Mutating a minibinder against a phage tail assembly protein

The binder covered a largely helical surface on a phage tail assembly protein from Gammaproteobacteria, where aromatic and aliphatic side chains lay among glutamines and charged residues.

Target sequence: MTQENRLPGWLTLDADAALVRLSRPAQCNGVSVDTLTLRAPTVRDIRLAGKVAGDDAEERELQLFASLAQVSRQDLEGLKLSDYQRLQGAYFRLVQDDTDDTFAYASTGEAPGH

Starting minibinder, 72 residues: SSSLMSAKERKELYKEVNKELREIAERLIEEGKMSEMAKFYDMYFELMEAFESGGREEVLRMFEEIKRKFAQ

This is the structural model for those sequences.
Amino acid sequence: MTQENRLPGWLTLDADAALVRLSRPAQCNGVSVDTLTLRAPTVRDIRLAGKVAGDDAEERELQLFASLAQVSRQDLEGLKLSDYQRLQGAYFRLVQDDTDDTFAYASTGEAPGH
Amino acid sequence: SSSLMSAKERKELYKEVNKELREIAERLIEEGKMSEMAKFYDMYFELMEAFESGGREEVLRMFEEIKRKFAQ
């Protein structure tokens, strides 16, 4: 019910991935694309991006998004700014994971591994 | 420390907090302030850590701090 009130027309989102429609075609991996898909980040994804980028928050985000979308950081630097901002919005929604299973991990039934 | 939240309490509070945090994040993105975005994410992940290990009091305190710092 509440999910429909805030999804932009350029975004299709579920718990596992965000499909982002670009406002104009972009070159990614040597081909012209009009969408990019970000997979939901894992702890490993975030850790590896931080390892590469160190304390540079902008570089860390570029490295992370490149991994999640399976493109190069150069491809991302070539996006129209508003299209990069679409990726930022999609990423935050993936991080929030506004589905019921997020609360399952925070319950007494949280999976072992910490 | 504060008492721990039940799974139901945590789920309901997380839902409310997430809705407001999304609005804040979307405004910061539109303003193009990447240094503010980075600060927001630092505080966001601290808040998520508090949801996992802290009590209701700590979660609410951190949420109010994020709103005070970034909501305008």
């Amino acid at each position: 019910m509440t999910q429909e009130n805030r999804l932009p027309g350029w975004l299709t989102l579920d718990a596992d991935a965000a499909l982002v429609r670009l406002s104009r075609p972009a070159q990614c991996n040597g081909v012209s694309v009009d969408t990019l898909t970000l997979r939901a980040p894992t702890v490993r994804d975030i850790r590896l991006a931080g390892k590469v980028a160190g304390d540079d928050a902008e570089e860390r985000e570029l490295q992370l998004f490149a991994s999640l979308a399976q493109v190069s950081r150069q491809d991302l630097e070539g996006l129209k700014l508003s299209d990069y901002q679409r990726l930022q919005g999609a990423y935050f929604r993936l991080v929030q994971d506004d589905t019921d299973d997020t609360f399952a991990y925070a319950s007494t039934g949280e999976a072992p591994g910490h | 420390s504060s008492s721990l939240m039940s799974a139901k309490e945590r789920k309901e509070l997380y839902k409310e907090v997430n809705k407001e945090l999304r609005e804040i994040a979307e405004r910061l993105i539109e303003e193009g302030k990447m240094s503010e975005m980075a600060k927001f994410y630092d505080m966001y992940f601290e808040l998520m850590e508090a949801f996992e290990s802290g009590g209701r009091e700590e979660v609410l305190r951190m949420f109010e701090e994020i709103k005070r710092k970034f909501a305008q």

All structures and outcomes here came from computation, and none was measured at the bench. The binder met the target with two helices joined by a loop. Each candidate was made from, and compared with, the working design, meaning the best one so far. Mutated positions always belong to the binder, and target residues are marked as such.

1. N18K+L47I changed a helix 1 asparagine that lay against target Q96 and a helix 2 leucine with no lasting target contact. The candidate came out behind the starting design in the prediction. K18 added a salt bridge to target D100, but the pose shifted and binder L21 left target F92, which may have offset the new charge pair.

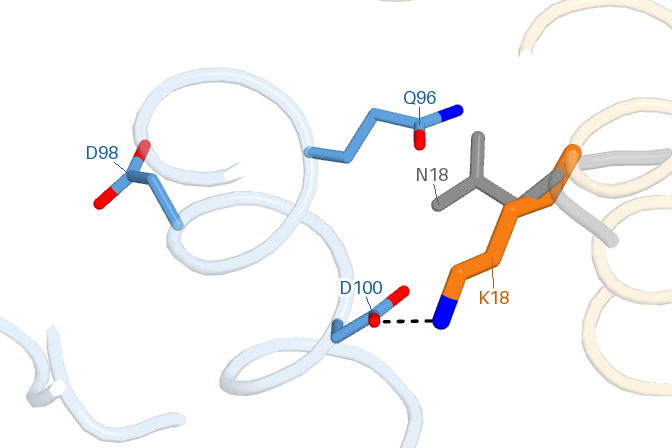
N18K is shown near target Q96, D98 and D100, with the old side chain gray, the new one orange and target residues blue. Throughout, dashed lines are the polar contacts of just the one model drawn; only those that persist from model to model count as bonds in the text.

2. A25F+Y41L+F45N replaced residues resting on target F92, on target Y91 and F92, and on target V95, respectively. By the model it was far more likely to bind, and it became the working design. In a shifted pose, F25 spanned target G89, F92 and R93, L41 added target Q88, and N45 met target I46 and hydrogen-bonded to Y91. Redistributing aromatic bulk probably seated the helices better, though no single mutation could be credited.

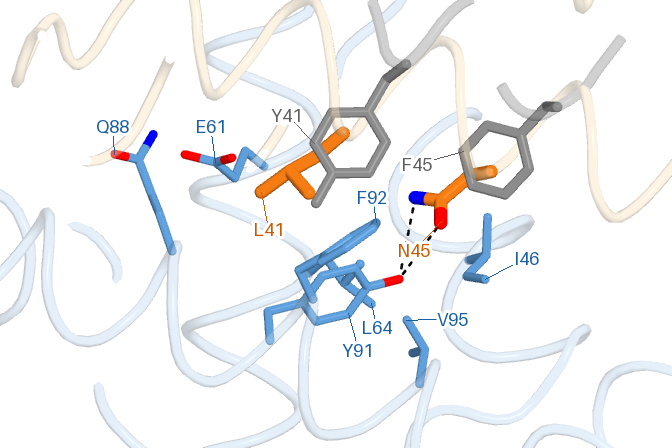
Y41L and F45N are shown with target I46, Q88, Y91, F92 and V95.

3. In K11Y+K33M+A38T, K11 had lain on target F103, loop residue K33 had grazed target Q85, and A38 had sat against target E58. Predicted binding was much weaker. T38 hydrogen-bonded to target E61 and Q88, but binder S35 lost its bond to target E58. The branched threonine may have crowded a close approach.

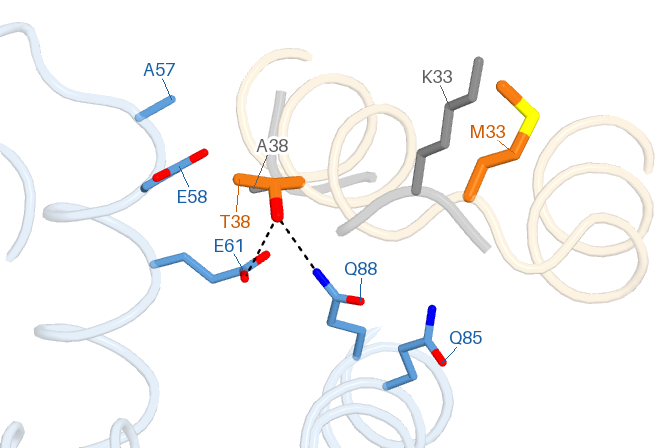
A38T and K33M appear beside target A57, E58, E61, Q85 and Q88.

4. K11G+L21I+F40Y altered the lysine on target F103 and two neighbours of target F92, which L21 brushed and F40 leaned on. It fell far behind in the prediction. The model could not place the binder reliably, so no contacts were available to explain why. Glycine generally destabilizes helices, which may have contributed.

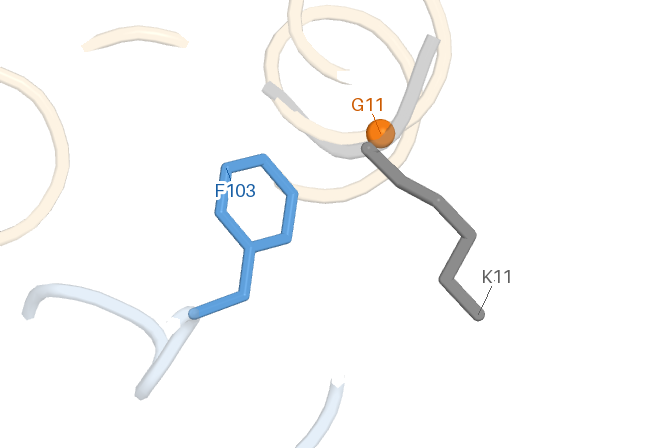
K11G is shown near target F103, with the variant laid onto the earlier design's pose.

5. A38Y+F51V changed the alanine on target E58 and a phenylalanine without a steady target partner. The model rated it much less likely to bind. Y38 reached target A57, E58, E61 and Y84, but the binder moved, losing backbone hydrogen bonds to target Q85 and Q88. The ring plausibly wedged the start of helix 2 out of position.

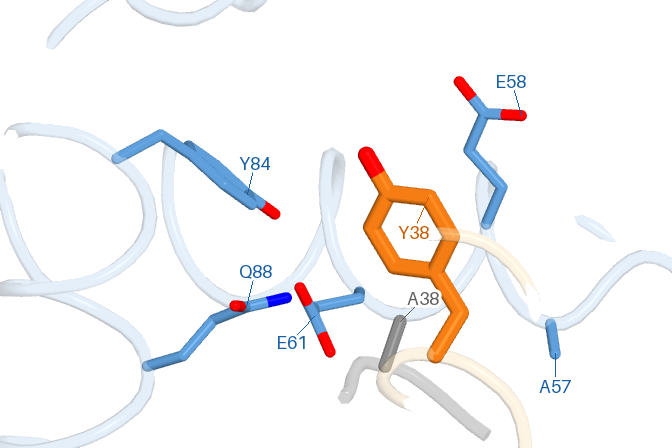
A38Y is drawn among target A57, E58, E61, Y84 and Q88.

6. I29Q+M34V replaced an isoleucine that skimmed target G89 and a methionine lying on target L81 and Y84. This candidate came out ahead in the prediction, and both mutations were carried forward. V34 retained those partners and a backbone bond to target Q88 while adding Q85, and binder Q29 made only glancing contacts. A compact hydrophobic residue, a more polar interface edge, or both may have helped.

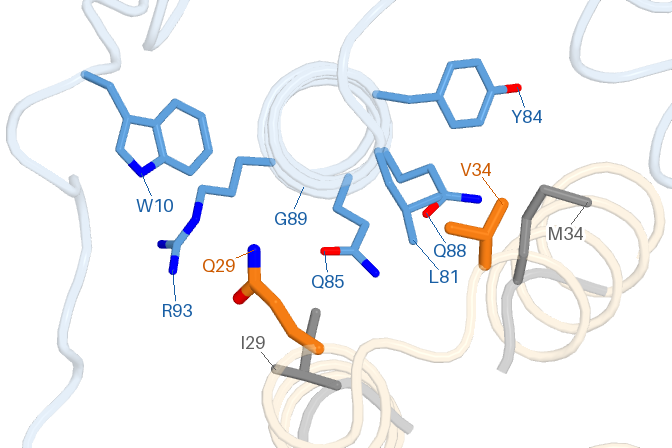
M34V and I29Q are shown with target L81, Y84, Q85, Q88, G89 and R93.

7. N18D+A38Q changed the asparagine bonded to target Q96 and the alanine against target E58 and E61. Binding was predicted to be far weaker. D18 kept its bond and Q38 gained one to target E61, yet binder S35 again lost its bond to target E58. Crowding at position 38 was a plausible cause, though the added negative charge could also have mattered.

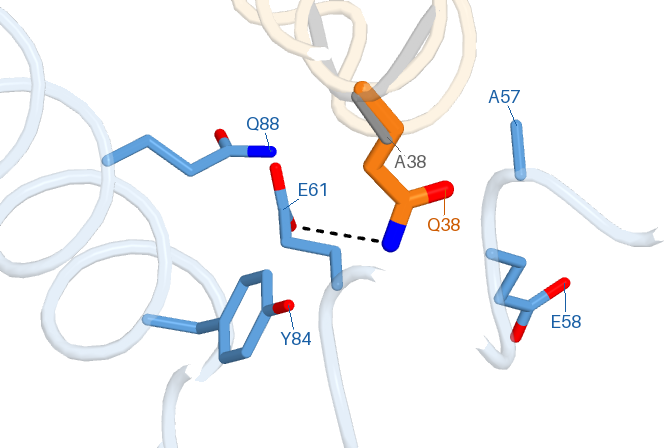
A38Q appears with target A57, E58 and E61.

8. In F25A+Q29I+L41F, F25 had covered target G89 and F92, Q29 had touched the target only lightly, and L41 had rested on target Q88, Y91 and F92. The prediction put it far behind. A25 kept only target F92, F41 extended to target E61 and F65, and binder N45 stopped packing against target Y91. Bulk was probably removed where it fitted and added where it did not.

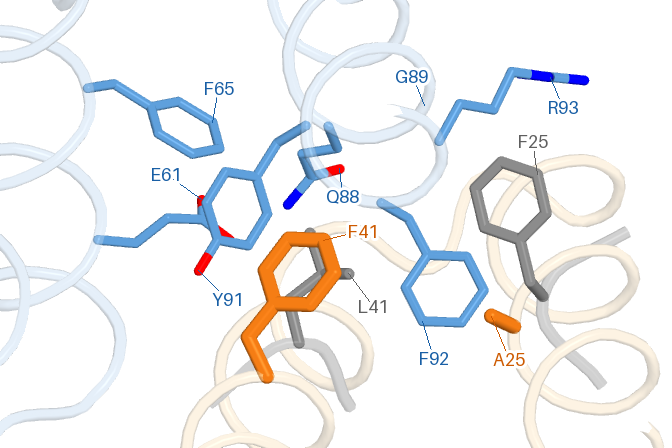
L41F and F25A are drawn with target E61, F65, G89, Y91 and F92.

9. G32L+S35R+E49S involved three polar links: the G32 backbone to target Q85, S35 to target E58, and a salt bridge from E49 to target R47. It was less likely to bind, by the model. R35 paired with target E58, but L32 lost the backbone bond and S49 had no steady partner. The loop may have needed a backbone shape that glycine adopts most easily.

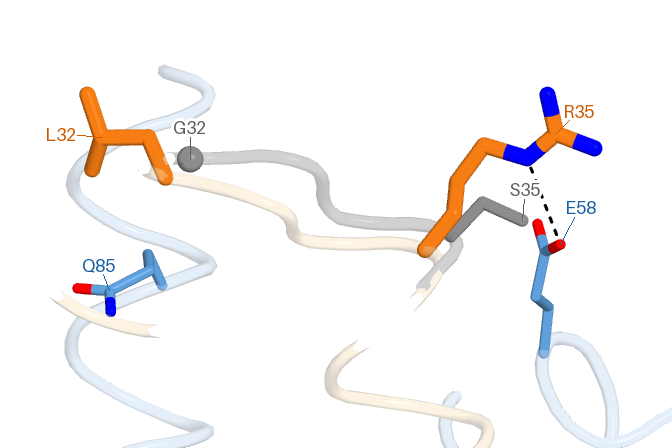
S35R and G32L are shown beside target E58 and Q85.

10. A38S+L41F+M48R replaced the alanine on target E58 and E61, the leucine on target Q88, Y91 and F92, and a methionine without lasting target contact. Modelled binding weakened sharply. S38 bonded to target E61 and binder R48 to target T99, but the loop's bond to target Q85 and the packing of binder N45 were lost. As in candidate 8, F41 may have displaced its neighbour.

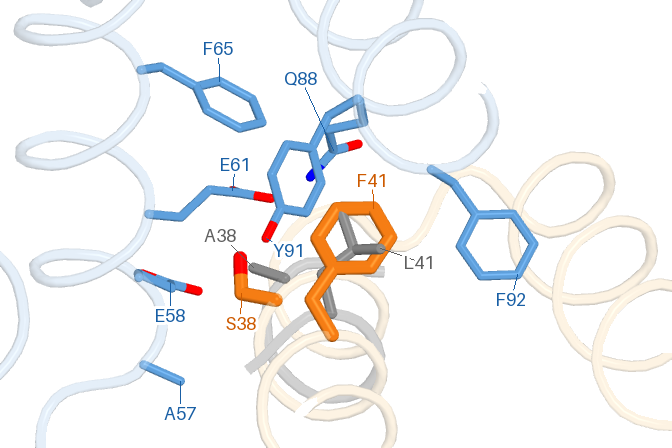
L41F and A38S appear among target E58, E61, Q88, Y91 and F92.

11. K33R+M48I exchanged the lysine grazing target Q85 and the same unengaged methionine. The pair came out behind in the prediction. R33 still only grazed target Q85, and I48 just reached target V95, so the contacts did not explain the decline.

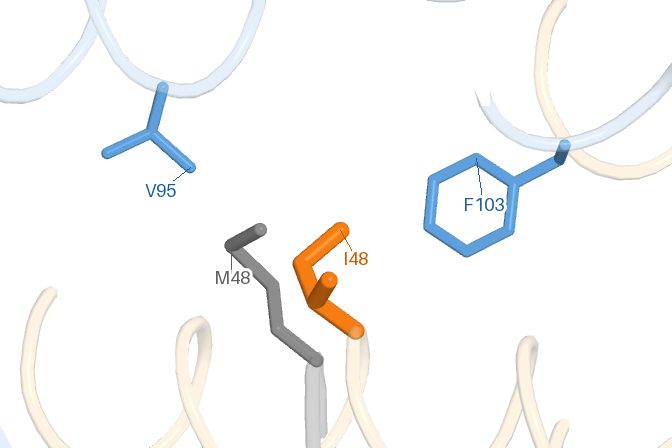
M48I is shown near target V95 and F103.

12. In Y14L+K15H+F40R, Y14 had rested on target T99, K15 had brushed target D100, and F40 had lain against target F92. Weaker binding was predicted. L14 and H15 kept similar contacts, whereas R40 made no steady ones and binder Y44 also left target F92. Placing a charge there probably loosened the aromatic cluster.

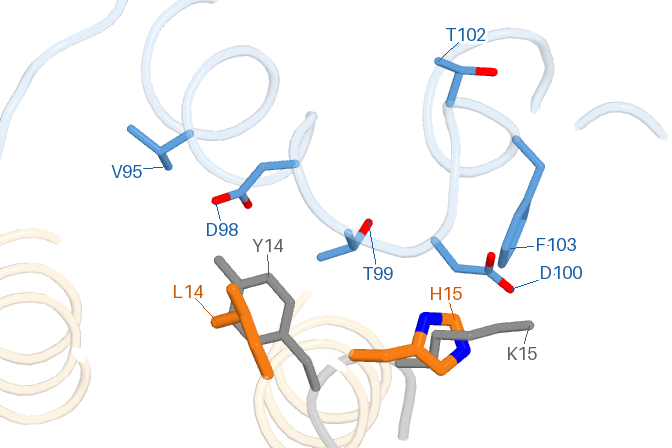
Y14L and K15H are drawn with target T99, D100 and F103.

13. V34I+L41P changed the valine on target L81, Y84 and Q85 and the leucine on target Q88, Y91 and F92. By the model, binding became far less likely. No dependable pose emerged. Proline, which lacks the backbone NH used in helical hydrogen bonding, was the likelier cause.

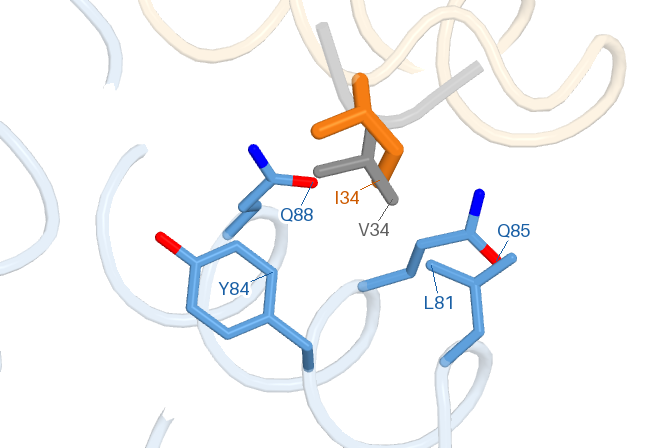
V34I appears with target L81, Y84, Q85 and Q88.

14. K15Q+V34N replaced the lysine skimming target D100 and the valine on target L81, Y84 and Q85. It trailed the working design in the prediction. Q15 had no steady partner, and N34 kept the backbone bond to target Q88 but packed only against L81. An amide presumably suited this largely hydrophobic patch less well.

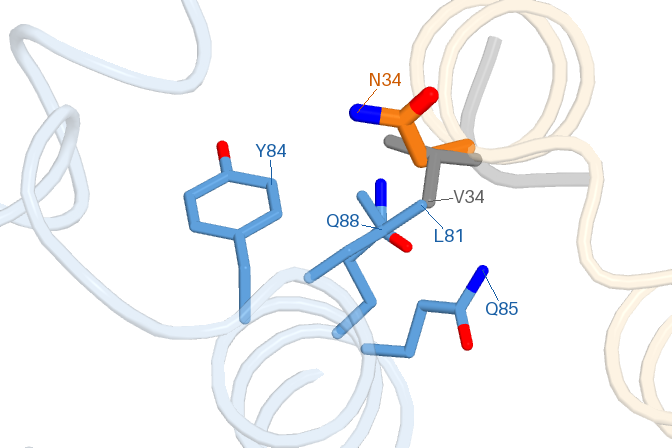
V34N is shown against target L81, Y84, Q85 and Q88.

15. K11R+K15I+V34M altered that valine along with two lysines lightly touching target E110 and D100. The prediction was essentially level, and the working design stayed. R11 and I15 made no lasting contacts, while M34 lay on target L81 and Y84. Methionine thus seemed acceptable here, casting doubt on valine as the sole source of the gain in candidate 6.

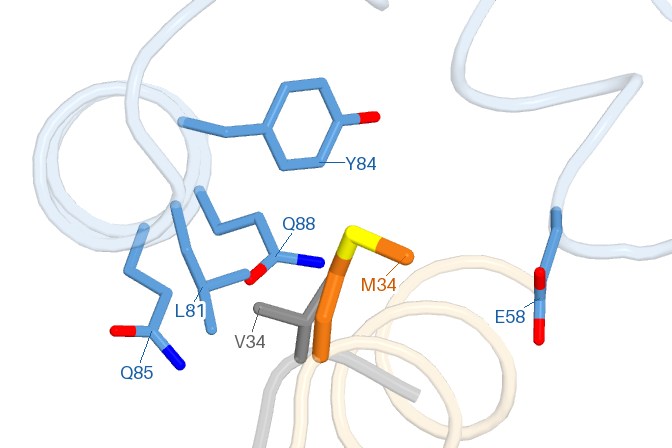
V34M is drawn beside target L81, Y84, Q85 and Q88.

16. In V34L+N45E+E49D, V34 had covered the same patch, N45 had met target I46 and Y91, and E49 had paired with target R47. It was predicted to bind much more weakly. L34 preserved the valine's contacts. E45 formed a salt bridge with target R60 but left I46, and binder D49 lost its partner. Reduced coverage around target I46 and R47 may have outweighed the new pairing.

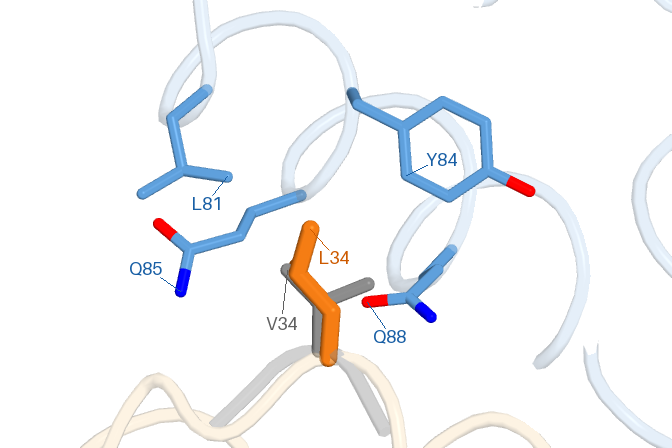
V34L appears among target L81, Y84, Q85 and Q88.

17. M37Y+D42W changed a methionine on target Q88 and an aspartate that touched target A57 and formed a salt bridge with R60. The candidate finished far behind in the prediction. Y37 stayed on target Q88, and W42 spread over target I46, A49, G50 and R60. The added bulk apparently could not replace the charge pair.

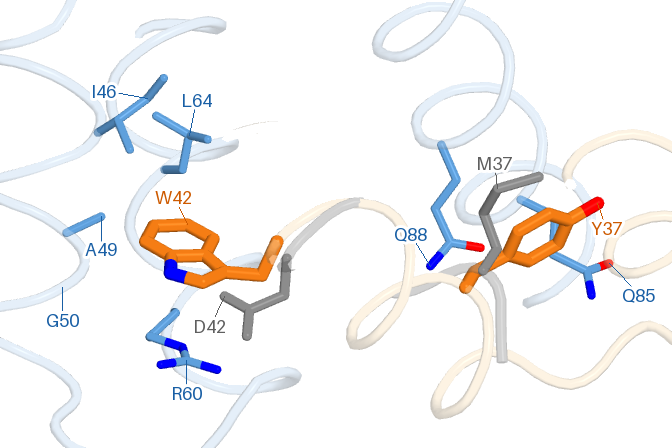
D42W and M37Y are shown with target I46, A49, G50, R60 and Q88.

18. N18S+S35T+Y44F replaced two residues hydrogen-bonded to target Q96 and E58, respectively, and a tyrosine on target F92 and V95. Predicted binding was about unchanged, and the mutations were not kept. S18 had a backbone bond to target Q96, T35 still bonded to target E58, and F44 retained the ring's partners. The salt bridge from binder E49 to target R47 disappeared, perhaps balanced by new contacts with target T99 and D100.

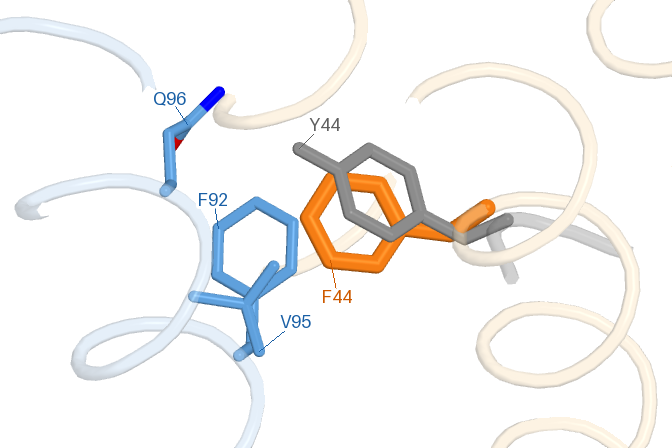
Y44F is drawn with target F92, V95 and Q96.

19. Y14W+Y44F+E49L changed the tyrosine on target T99, the tyrosine on target F92 and V95, and the glutamate paired with target R47. It was predicted to bind more tightly and became the working design. W14 covered target Q96, T99 and F103 and hydrogen-bonded to D100. F44 added target Y91, and L49 settled on target V43 and I46. Broader hydrophobic coverage probably helped, though the three contributions were not separated.

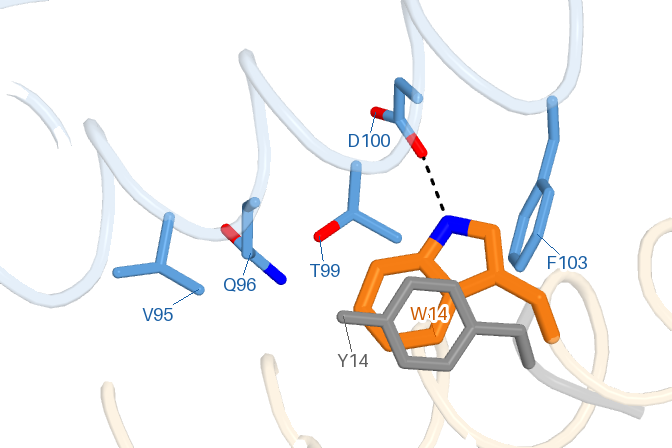
Y14W appears beside target Q96, T99, D100 and F103.

Candidate 19 was the best overall and stood far ahead of the start in the prediction, with a confidently modelled interface. It carried Y14W+A25F+I29Q+M34V+Y41L+Y44F+F45N+E49L.

Final sequence: SSSLMSAKERKELWKEVNKELREIFERLQEEGKVSEMAKFLDMFNELMLAFESGGREEVLRMFEEIKRKFAQ

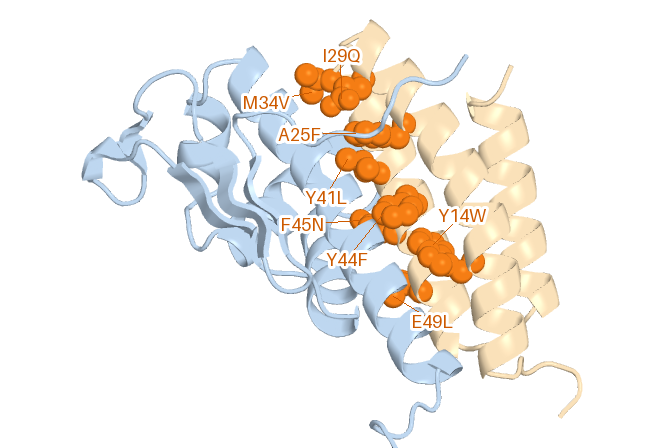
The whole final complex is shown with the target pale blue, the binder pale orange and side chains that differ from the start as orange spheres.

Because mutations came in groups, the preferences at single positions remained inferences. At the centre, the predictions favored a hydrophobic cluster around target Y91, F92 and V95, built from aromatic rings at binder positions 25, 40 and 44 and leucine at 41, with binder N45 hydrogen-bonding to target Y91. Around it, they favored tryptophan at 14 near target F103, valine or methionine at 34 on target L81 and Y84, and leucine at 49 on target V43 and I46. The preferred polar anchors were a loop glycine at 32 for target Q85, a small hydroxyl side chain at 35 for target E58, aspartate at 42 for target R60, and a neutral polar residue at 18 for target Q96.

The predictions disfavored candidates with anything larger than alanine at binder position 38, an aromatic residue or proline at 41, a charge at 18, 40 or 45, asparagine at 34, or tryptophan at 42. An added hydrogen bond or salt bridge generally did not make up for disturbing contacts already in place.